The binder covered a patch of mostly loops, edged by short stretches of helix, on a thioredoxin-like fold domain-containing protein from Zoogloea. This surface offered exposed backbone for hydrogen bonding, aromatic and aliphatic side chains for packing, and lysines along its rim. All complexes were modeled, so structures and binding outcomes alike are predictions rather than measurements.

Target sequence: MFARLSARIVALTAALLLATHTAAAGPPAALQSSLHEAGGRPDLLYVVLFSLPDCPYCVAVRQAYLPALPDDPRFGERVRIREVGIGSTKQLVDFDGQKASHADVARRLKVKFAPTVLFLDAGGQPRAEPLLGGDSVGFYGGYLEKRVMQALEAIPRARRD

Starting binder, a 63-residue minibinder: MSRRERRRIAREFRAAMRELGVTIPASATVYVDRDPLTGRLRAVIFDRDEDDRLDIRPFFLAD

Here is the predicted structure of the unmutated complex.
Amino acid sequence: MFARLSARIVALTAALLLATHTAAAGPPAALQSSLHEAGGRPDLLYVVLFSLPDCPYCVAVRQAYLPALPDDPRFGERVRIREVGIGSTKQLVDFDGQKASHADVARRLKVKFAPTVLFLDAGGQPRAEPLLGGDSVGFYGGYLEKRVMQALEAIPRARRD
Amino acid sequence: MSRRERRRIAREFRAAMRELGVTIPASATVYVDRDPLTGRLRAVIFDRDEDDRLDIRPFFLAD
Repeated sequence: MFARLSARIVALTAALLLATHTAAAGPPAALQSSLHEAGGRPDLLYVVLFSLPDCPYCVAVRQAYLPALPDDPRFGERVRIREVGIGSTKQLVDFDGQKASHADVARRLKVKFAPTVLFLDAGGQPRAEPLLGGDSVGFYGGYLEKRVMQALEAIPRARRD
Repeated sequence: MSRRERRRIAREFRAAMRELGVTIPASATVYVDRDPLTGRLRAVIFDRDEDDRLDIRPFFLAD
């Protein structure tokens, strides 16, 4: 009597969980509420919009001018765009890695007007003159470009070894 | 808003702008009013660039 070895059926246990690896990340809308990057990027420039709710003068700055900066090949990935609500109690991670409210950051930096854009290094120190006010006549883009170039020139690039 | 009150507020704005590190030439005009939609104090800076072109920059004072 031959004992047949039962044929082992190789069950494909393709875990349905593998599909989660391809899931698109949700929008980074709470996104980048950090003024601090782990891993030490001292070569970063933070371009920080200080805003108010219901601010028509903030709209073009937020939606047209600032978003174009990270895509500019002259600036590369050294630029970080952030927004601070001047009176907001929402929390963020401050430049020193500590929690702070948006309002606390605005008060420390003496920002009382919206829109205001600051050009800050990884330590939160200014590297170009602030931009105050919105755009009415189309000059804003030129001011912004000059400030970003000035600030990046003042911030030493990271050494690559 | 009275003319006297408007001038007082404009001086306060110029002082706060200096504290922030913003350079506004003395020749620039700062007009102030209250925005009827939001009730916020509003300023408009009228200035001329190097090419004598008029620049207009509106902004709000935060509460």

The binder's third strand lay across the target's Tyr57, Ala114 and Gly134, while its first helix covered the target's Phe113 and Leu132. Each design was made from, and compared with, the best so far, called the template. Substitutions always refer to the binder.

## Design 1: D55R and F60I

According to the model, D55R with F60I likely enhanced binding. Both sat in the third strand. Asp55 had packed against the target's Phe139 and Tyr143 and hydrogen-bonded to the latter, whereas arginine only grazed Tyr143. Ile60 kept the backbone hydrogen bond to the target's Ala114 and the contacts with Cys55 and Tyr57, trading Pro56 for Leu52. A compact, branched side chain may have suited this spot, but neither substitution was tested alone. Both entered the template.

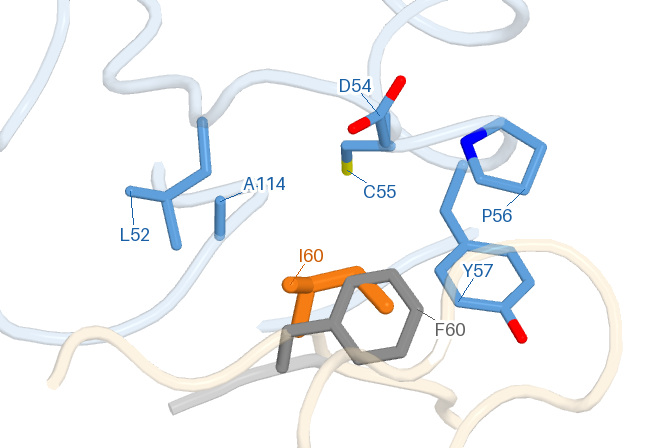
F60I beside the target's Leu52, Cys55, Pro56, Tyr57 and Ala114, with the old side chain gray, the new one orange and target residues blue. Here and below, any dashes link polar atoms that lie close in one sampled model; the description keeps to bonds found in a majority of the models.

## Design 2: F59R and I60Y

All told, the F59R and I60Y variant was predicted to bind far more weakly. The binder could not be placed reliably, leaving no new contacts to interpret. In the template, Phe59 had rested against the target's Phe113, Leu132 and Gly133. Putting a charge on that nonpolar patch was a plausible cause, although the neighboring tyrosine arrived with it.

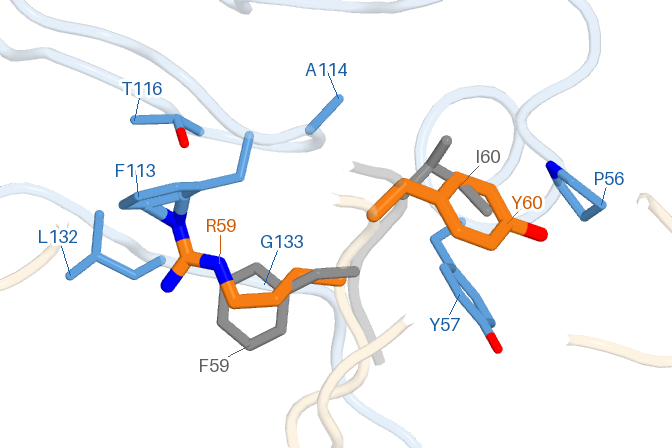
I60Y and F59R with the target's Tyr57, Phe113, Ala114, Leu132 and Gly133.

## Design 3: M17N and L61Q

With M17N and L61Q, the computed strength of binding shrank sharply. In the helix, Met17 had touched the target's Phe113 and Leu132, and asparagine kept only Leu132. In the third strand, Leu61 had brushed the target's Leu52, Lys112 and Phe113, and glutamine settled against Phe113. The binder's Leu20 also lost Phe113, and its Arg55 came near the target's like-charged Arg147. Polar amides may have weakened the hydrophobic cover over Phe113, but their effects were not separated.

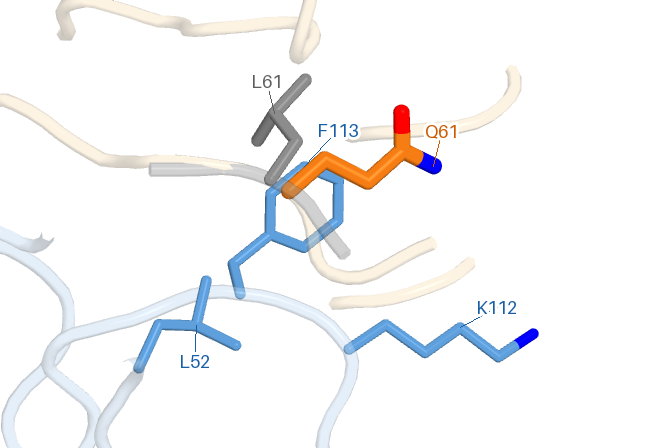
L61Q near the target's Leu52, Lys112 and Phe113.

## Design 4: F13N and R57E

Predicted affinity for the variant with F13N and R57E was far lower than the template's. In the helix, Asn13 still touched the target's Phe113, but without an aromatic ring to pack against it. In the third strand, Arg57 had hydrogen-bonded to the backbone of the target's Leu132. Glutamate, which cannot donate to a backbone carbonyl, made only glancing contact there. Either loss could have mattered.

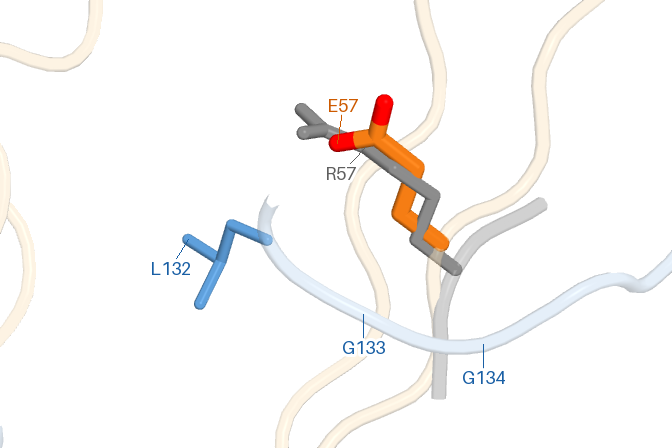
R57E next to the target's Leu132, Gly133 and Gly134.

## Design 5: P58F

Where P58F was made, modeled affinity was preserved. Like proline, phenylalanine at this strand position packed on the target's Tyr57 and kept the backbone hydrogen bond to Gly134, though its other packing moved from Gly134 to Ser136. The larger ring was accommodated without evident benefit, and the template kept proline.

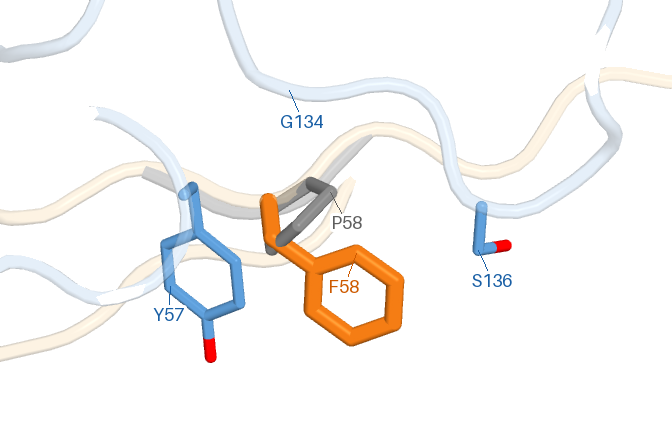
P58F among the target's Tyr57, Gly134 and Ser136.

## Design 6: D49E

D49E was expected to leave the complex about as stable as before. In the second strand, the longer acid reproduced aspartate's packing and hydrogen bond with the target's Tyr143. The binder's Arg53 gained a hydrogen bond to that tyrosine, while its Glu50 lost a salt bridge to the target's Lys146 and its Arg57 lost the bond to Leu132. These polar contacts appeared to be exchangeable.

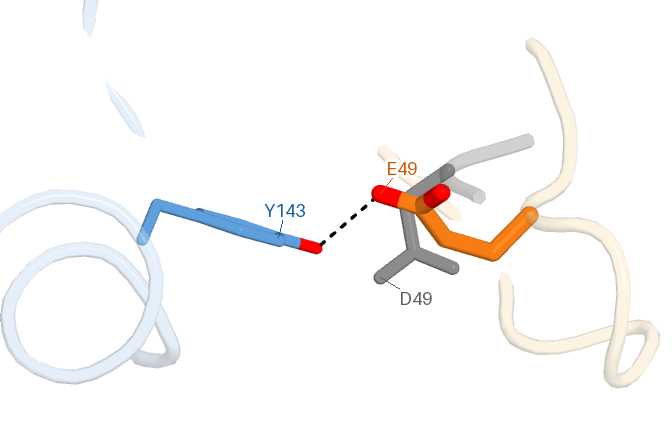
D49E beside the target's Tyr143.

## Design 7: V22E

The model indicated that V22E likely enhanced binding. Valine, in the loop after the helix, had packed on the target's Leu132, which glutamate scarcely reached. However, the binder's Leu20 gained contacts with the target's Val111 and Leu132, and its Ile56 now paired backbone to backbone with the target's Ser136. Since glutamate formed no salt bridge, the benefit may have been indirect, through better seating of the helix and strand. V22E joined the template.

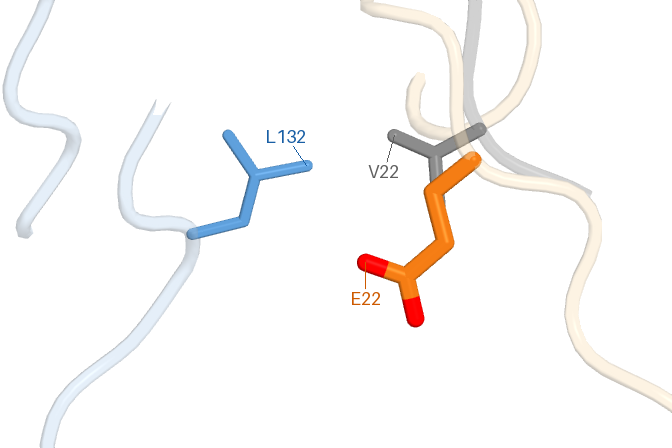
V22E near the target's Leu132.

## Design 8: E19D and A62F

Overall, the E19D and A62F variant was predicted to bind much like the template. The shorter acid in the helix still lay against the target's Lys110, although the binder's Leu20 lost that contact. Near the binder's C-terminus, Phe62 kept alanine's packing on the target's Leu52 and Lys112 and its backbone bond to Lys112, and also reached Ile86 and Gly87. Neither substitution was kept.

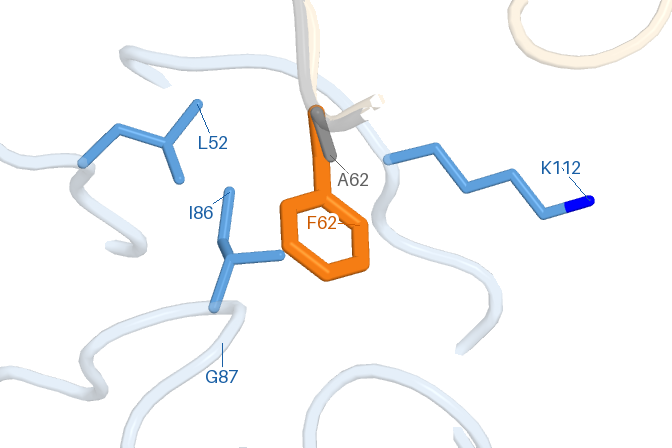
A62F with the target's Leu52, Ile86, Gly87 and Lys112.

## Design 9: A62F

For A62F alone, the computed strength of binding persisted. The ring again reached the target's Ile86 and Gly87, with the backbone bond to Lys112 intact. This suggested that the previous design had not concealed a gain canceled by E19D. Extra contact at this edge simply brought no predicted advantage.

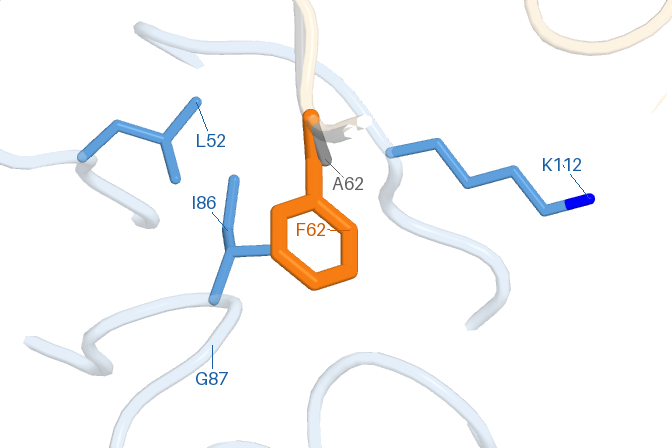
A62F on its own, against the target's Leu52, Ile86, Gly87 and Lys112.

## Design 10: A16Y

The A16Y variant had a predicted affinity similar to the template's. Alanine on this helix face already touched the target's Lys112 and Phe113, and tyrosine met the same residues. There was evidently room for a ring, but it found no new partner.

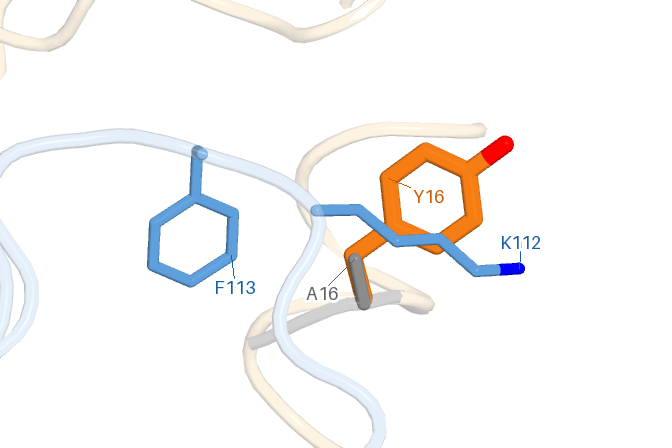
A16Y beside the target's Lys112 and Phe113.

## Design 11: I60Y and A62Q

When I60Y and A62Q were made, modeled affinity held. Tyr60 retained the backbone bond to the target's Ala114 and packed on Cys55, Pro56 and Tyr57, much as the original phenylalanine had. Gln62 lost the backbone bond to the target's Lys112 but touched Ile86, and the binder's Arg42 gained a hydrogen bond to the target's Tyr57. Tolerance of tyrosine here pointed to F59R as the likelier problem in design 2, although the backgrounds differed.

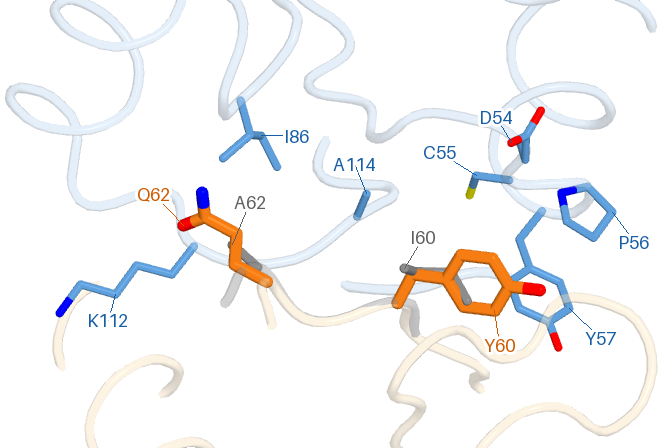
I60Y and A62Q with the target's Cys55, Pro56, Tyr57, Ile86, Lys112 and Ala114.

## Design 12: P58N

P58N was expected to leave the strength of the complex unchanged. Asparagine kept the packing on the target's Tyr57 and the backbone bond to Gly134, and added a hydrogen bond to Ser136. With proline, phenylalanine and asparagine faring alike, the position seemed to contribute mainly through its backbone.

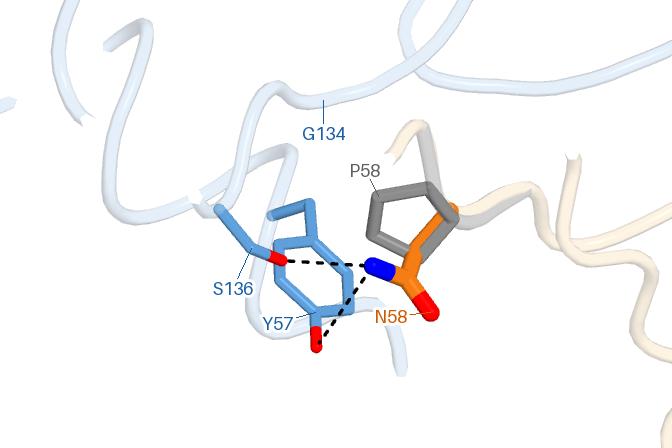
P58N near the target's Tyr57, Gly134 and Ser136, with the old binder overlaid on the new pose.

## Design 13: L54F

In the model, L54F likely had no effect on binding. Leucine, early in the third strand, only skimmed the target's Val137, and phenylalanine skimmed both Val137 and Phe139. The position was probably too peripheral for added bulk to matter.

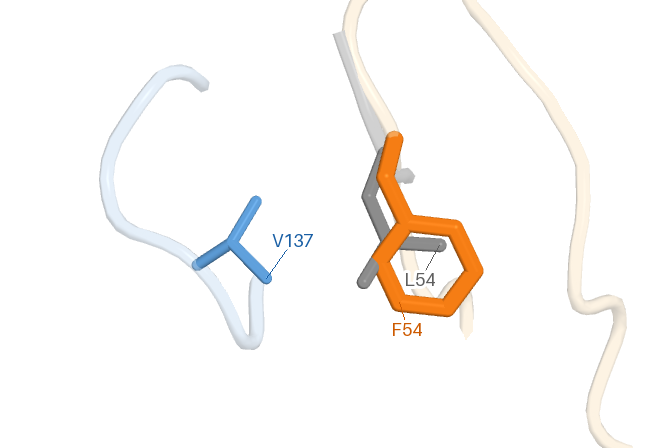
L54F near the target's Val137.

## Design 14: M17I and I56L

On balance, the M17I and I56L variant bound no differently in the prediction. Ile17 preserved methionine's contacts with the target's Phe113 and Leu132. In the strand, Leu56 lost the target's Val137 but still packed on Ser136 and hydrogen-bonded to it, though no longer backbone to backbone. Both substitutions conserved hydrophobic character, which may explain the tolerance.

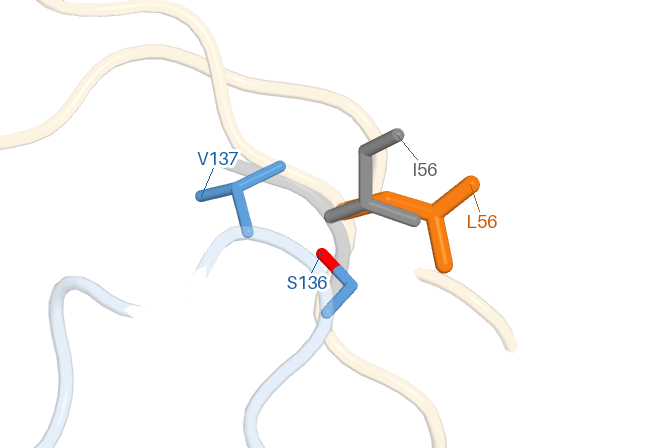
I56L beside the target's Ser136 and Val137.

## Design 15: M17N and A62L

With M17N and A62L, predicted binding stayed level. This time Asn17 kept the target's Phe113 and lost Leu132, against which the binder's Glu22 now packed. Leu62 exchanged the target's Leu52 for Ile86 and retained the backbone bond to Lys112. Asparagine could therefore be tolerated at position 17, shifting suspicion in design 3 toward L61Q, although Glu22 or Leu62 might have compensated here.

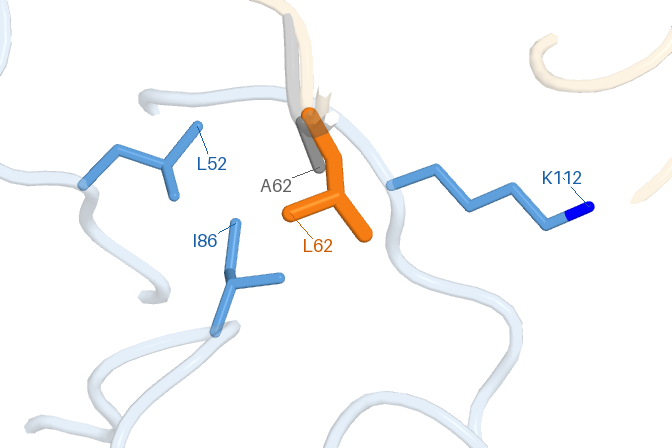
A62L among the target's Leu52, Ile86 and Lys112.

## Design 16: E19D and L54D

Computed affinity for the E19D and L54D variant was close to the template's. Asp19 again rested on the target's Lys110, and Asp54, like leucine, made only slight contact with Val137. Accepting a charge as readily as a ring suggested that position 54 stayed largely exposed to solvent.

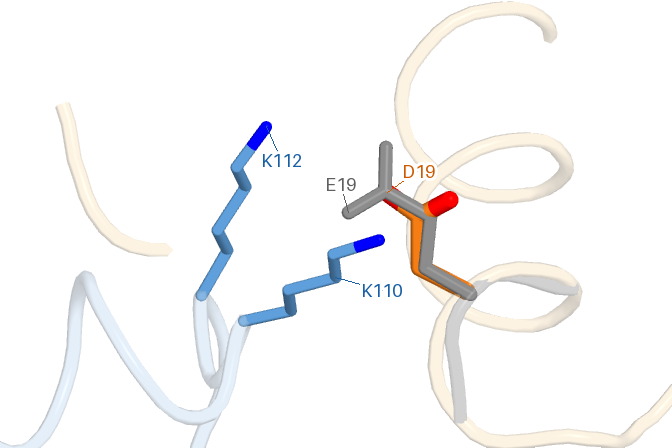
E19D next to the target's Lys110 and Lys112.

## Design 17: I60T

Under I60T, modeled affinity was maintained. Threonine, branched like isoleucine but smaller and polar, kept the target's Leu52 and Cys55 and the backbone bond to Ala114. It lost the target's Tyr57, which the binder's Arg42 took up through packing and a hydrogen bond. The backbone bond, common to every reliably placed variant here, may have mattered more than the side chain.

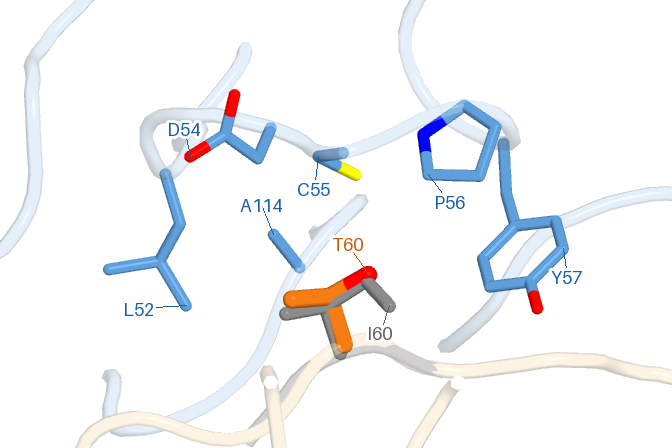
I60T with the target's Leu52, Cys55, Tyr57 and Ala114.

## Design 18: L20I and R57L

Together, L20I and R57L were expected to weaken the complex. In the helix, Ile20 kept the target's Lys110, Phe113 and Leu132 but lost Val111. Leu57 could not replace arginine's hydrogen bond to the backbone of the target's Leu132. The binder's Ile56 also lost its backbone pairing with the target's Ser136, and its Glu22 approached the target's like-charged Glu129. Both designs that replaced Arg57 fared worse, but each carried another substitution, and design 6 had lost the same bond without penalty, so the cause remained uncertain.

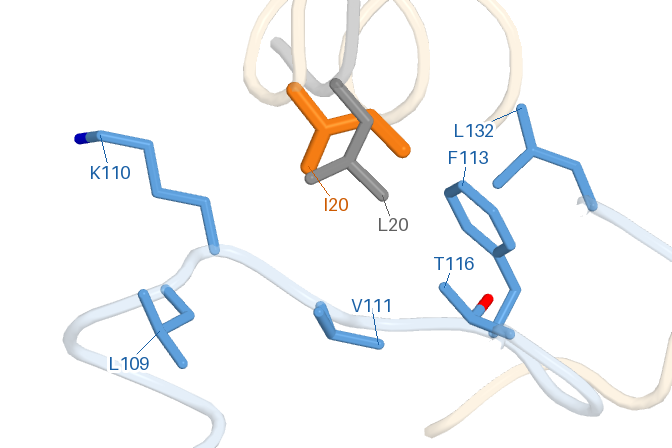
L20I beside the target's Lys110, Val111, Phe113 and Leu132.

## The resulting binder

Design 7 was the best overall, differing from the start by V22E, D55R and F60I. Its predicted binding was far better than the starting binder's, and its interface was modeled with confidence.

Final sequence: MSRRERRRIAREFRAAMRELGETIPASATVYVDRDPLTGRLRAVIFDRDEDDRLRIRPFILAD

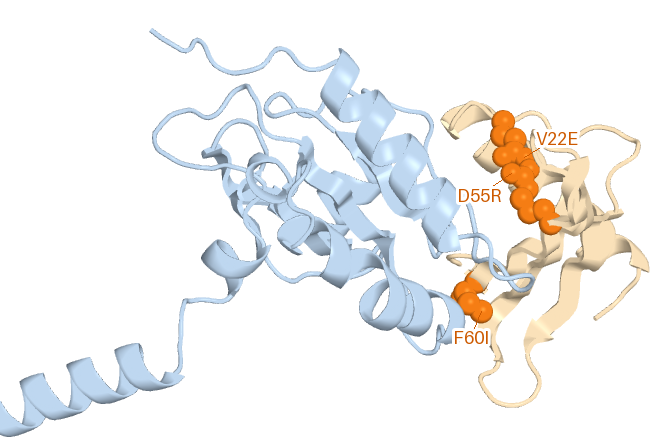
The whole final complex, with the target pale blue, the binder pale orange and the side chains that differ from the start as orange spheres.

## What the target favored

The predictions favored a strand that hydrogen-bonded through its backbone at binder positions 56, 58, 60 and 62 to the target's Ser136, Gly134, Ala114 and Lys112. Side chains there were flexible: position 58 accepted proline, phenylalanine or asparagine, and position 60 isoleucine, tyrosine or threonine. Added bulk at binder positions 16, 54 and 62 brought no predicted gain.

They also favored hydrophobic cover over the target's Phe113 and Leu132, supplied by the binder's Phe13, Leu20 and Phe59, with Leu61 alongside and more latitude at position 17. Around this core, the best design had Arg57 bonding to the backbone of the target's Leu132, and the binder's Arg40, Asp49 and Glu50 meeting the target's Asp54, Tyr143 and Lys146, respectively. Glutamate was preferred to valine at binder position 22, the only gain traced to a single substitution.

The predictions argued against polar or charged residues at binder positions 13, 59 and 61, and against replacing the binder's Arg57 or Leu20, although each of these warnings came from paired substitutions.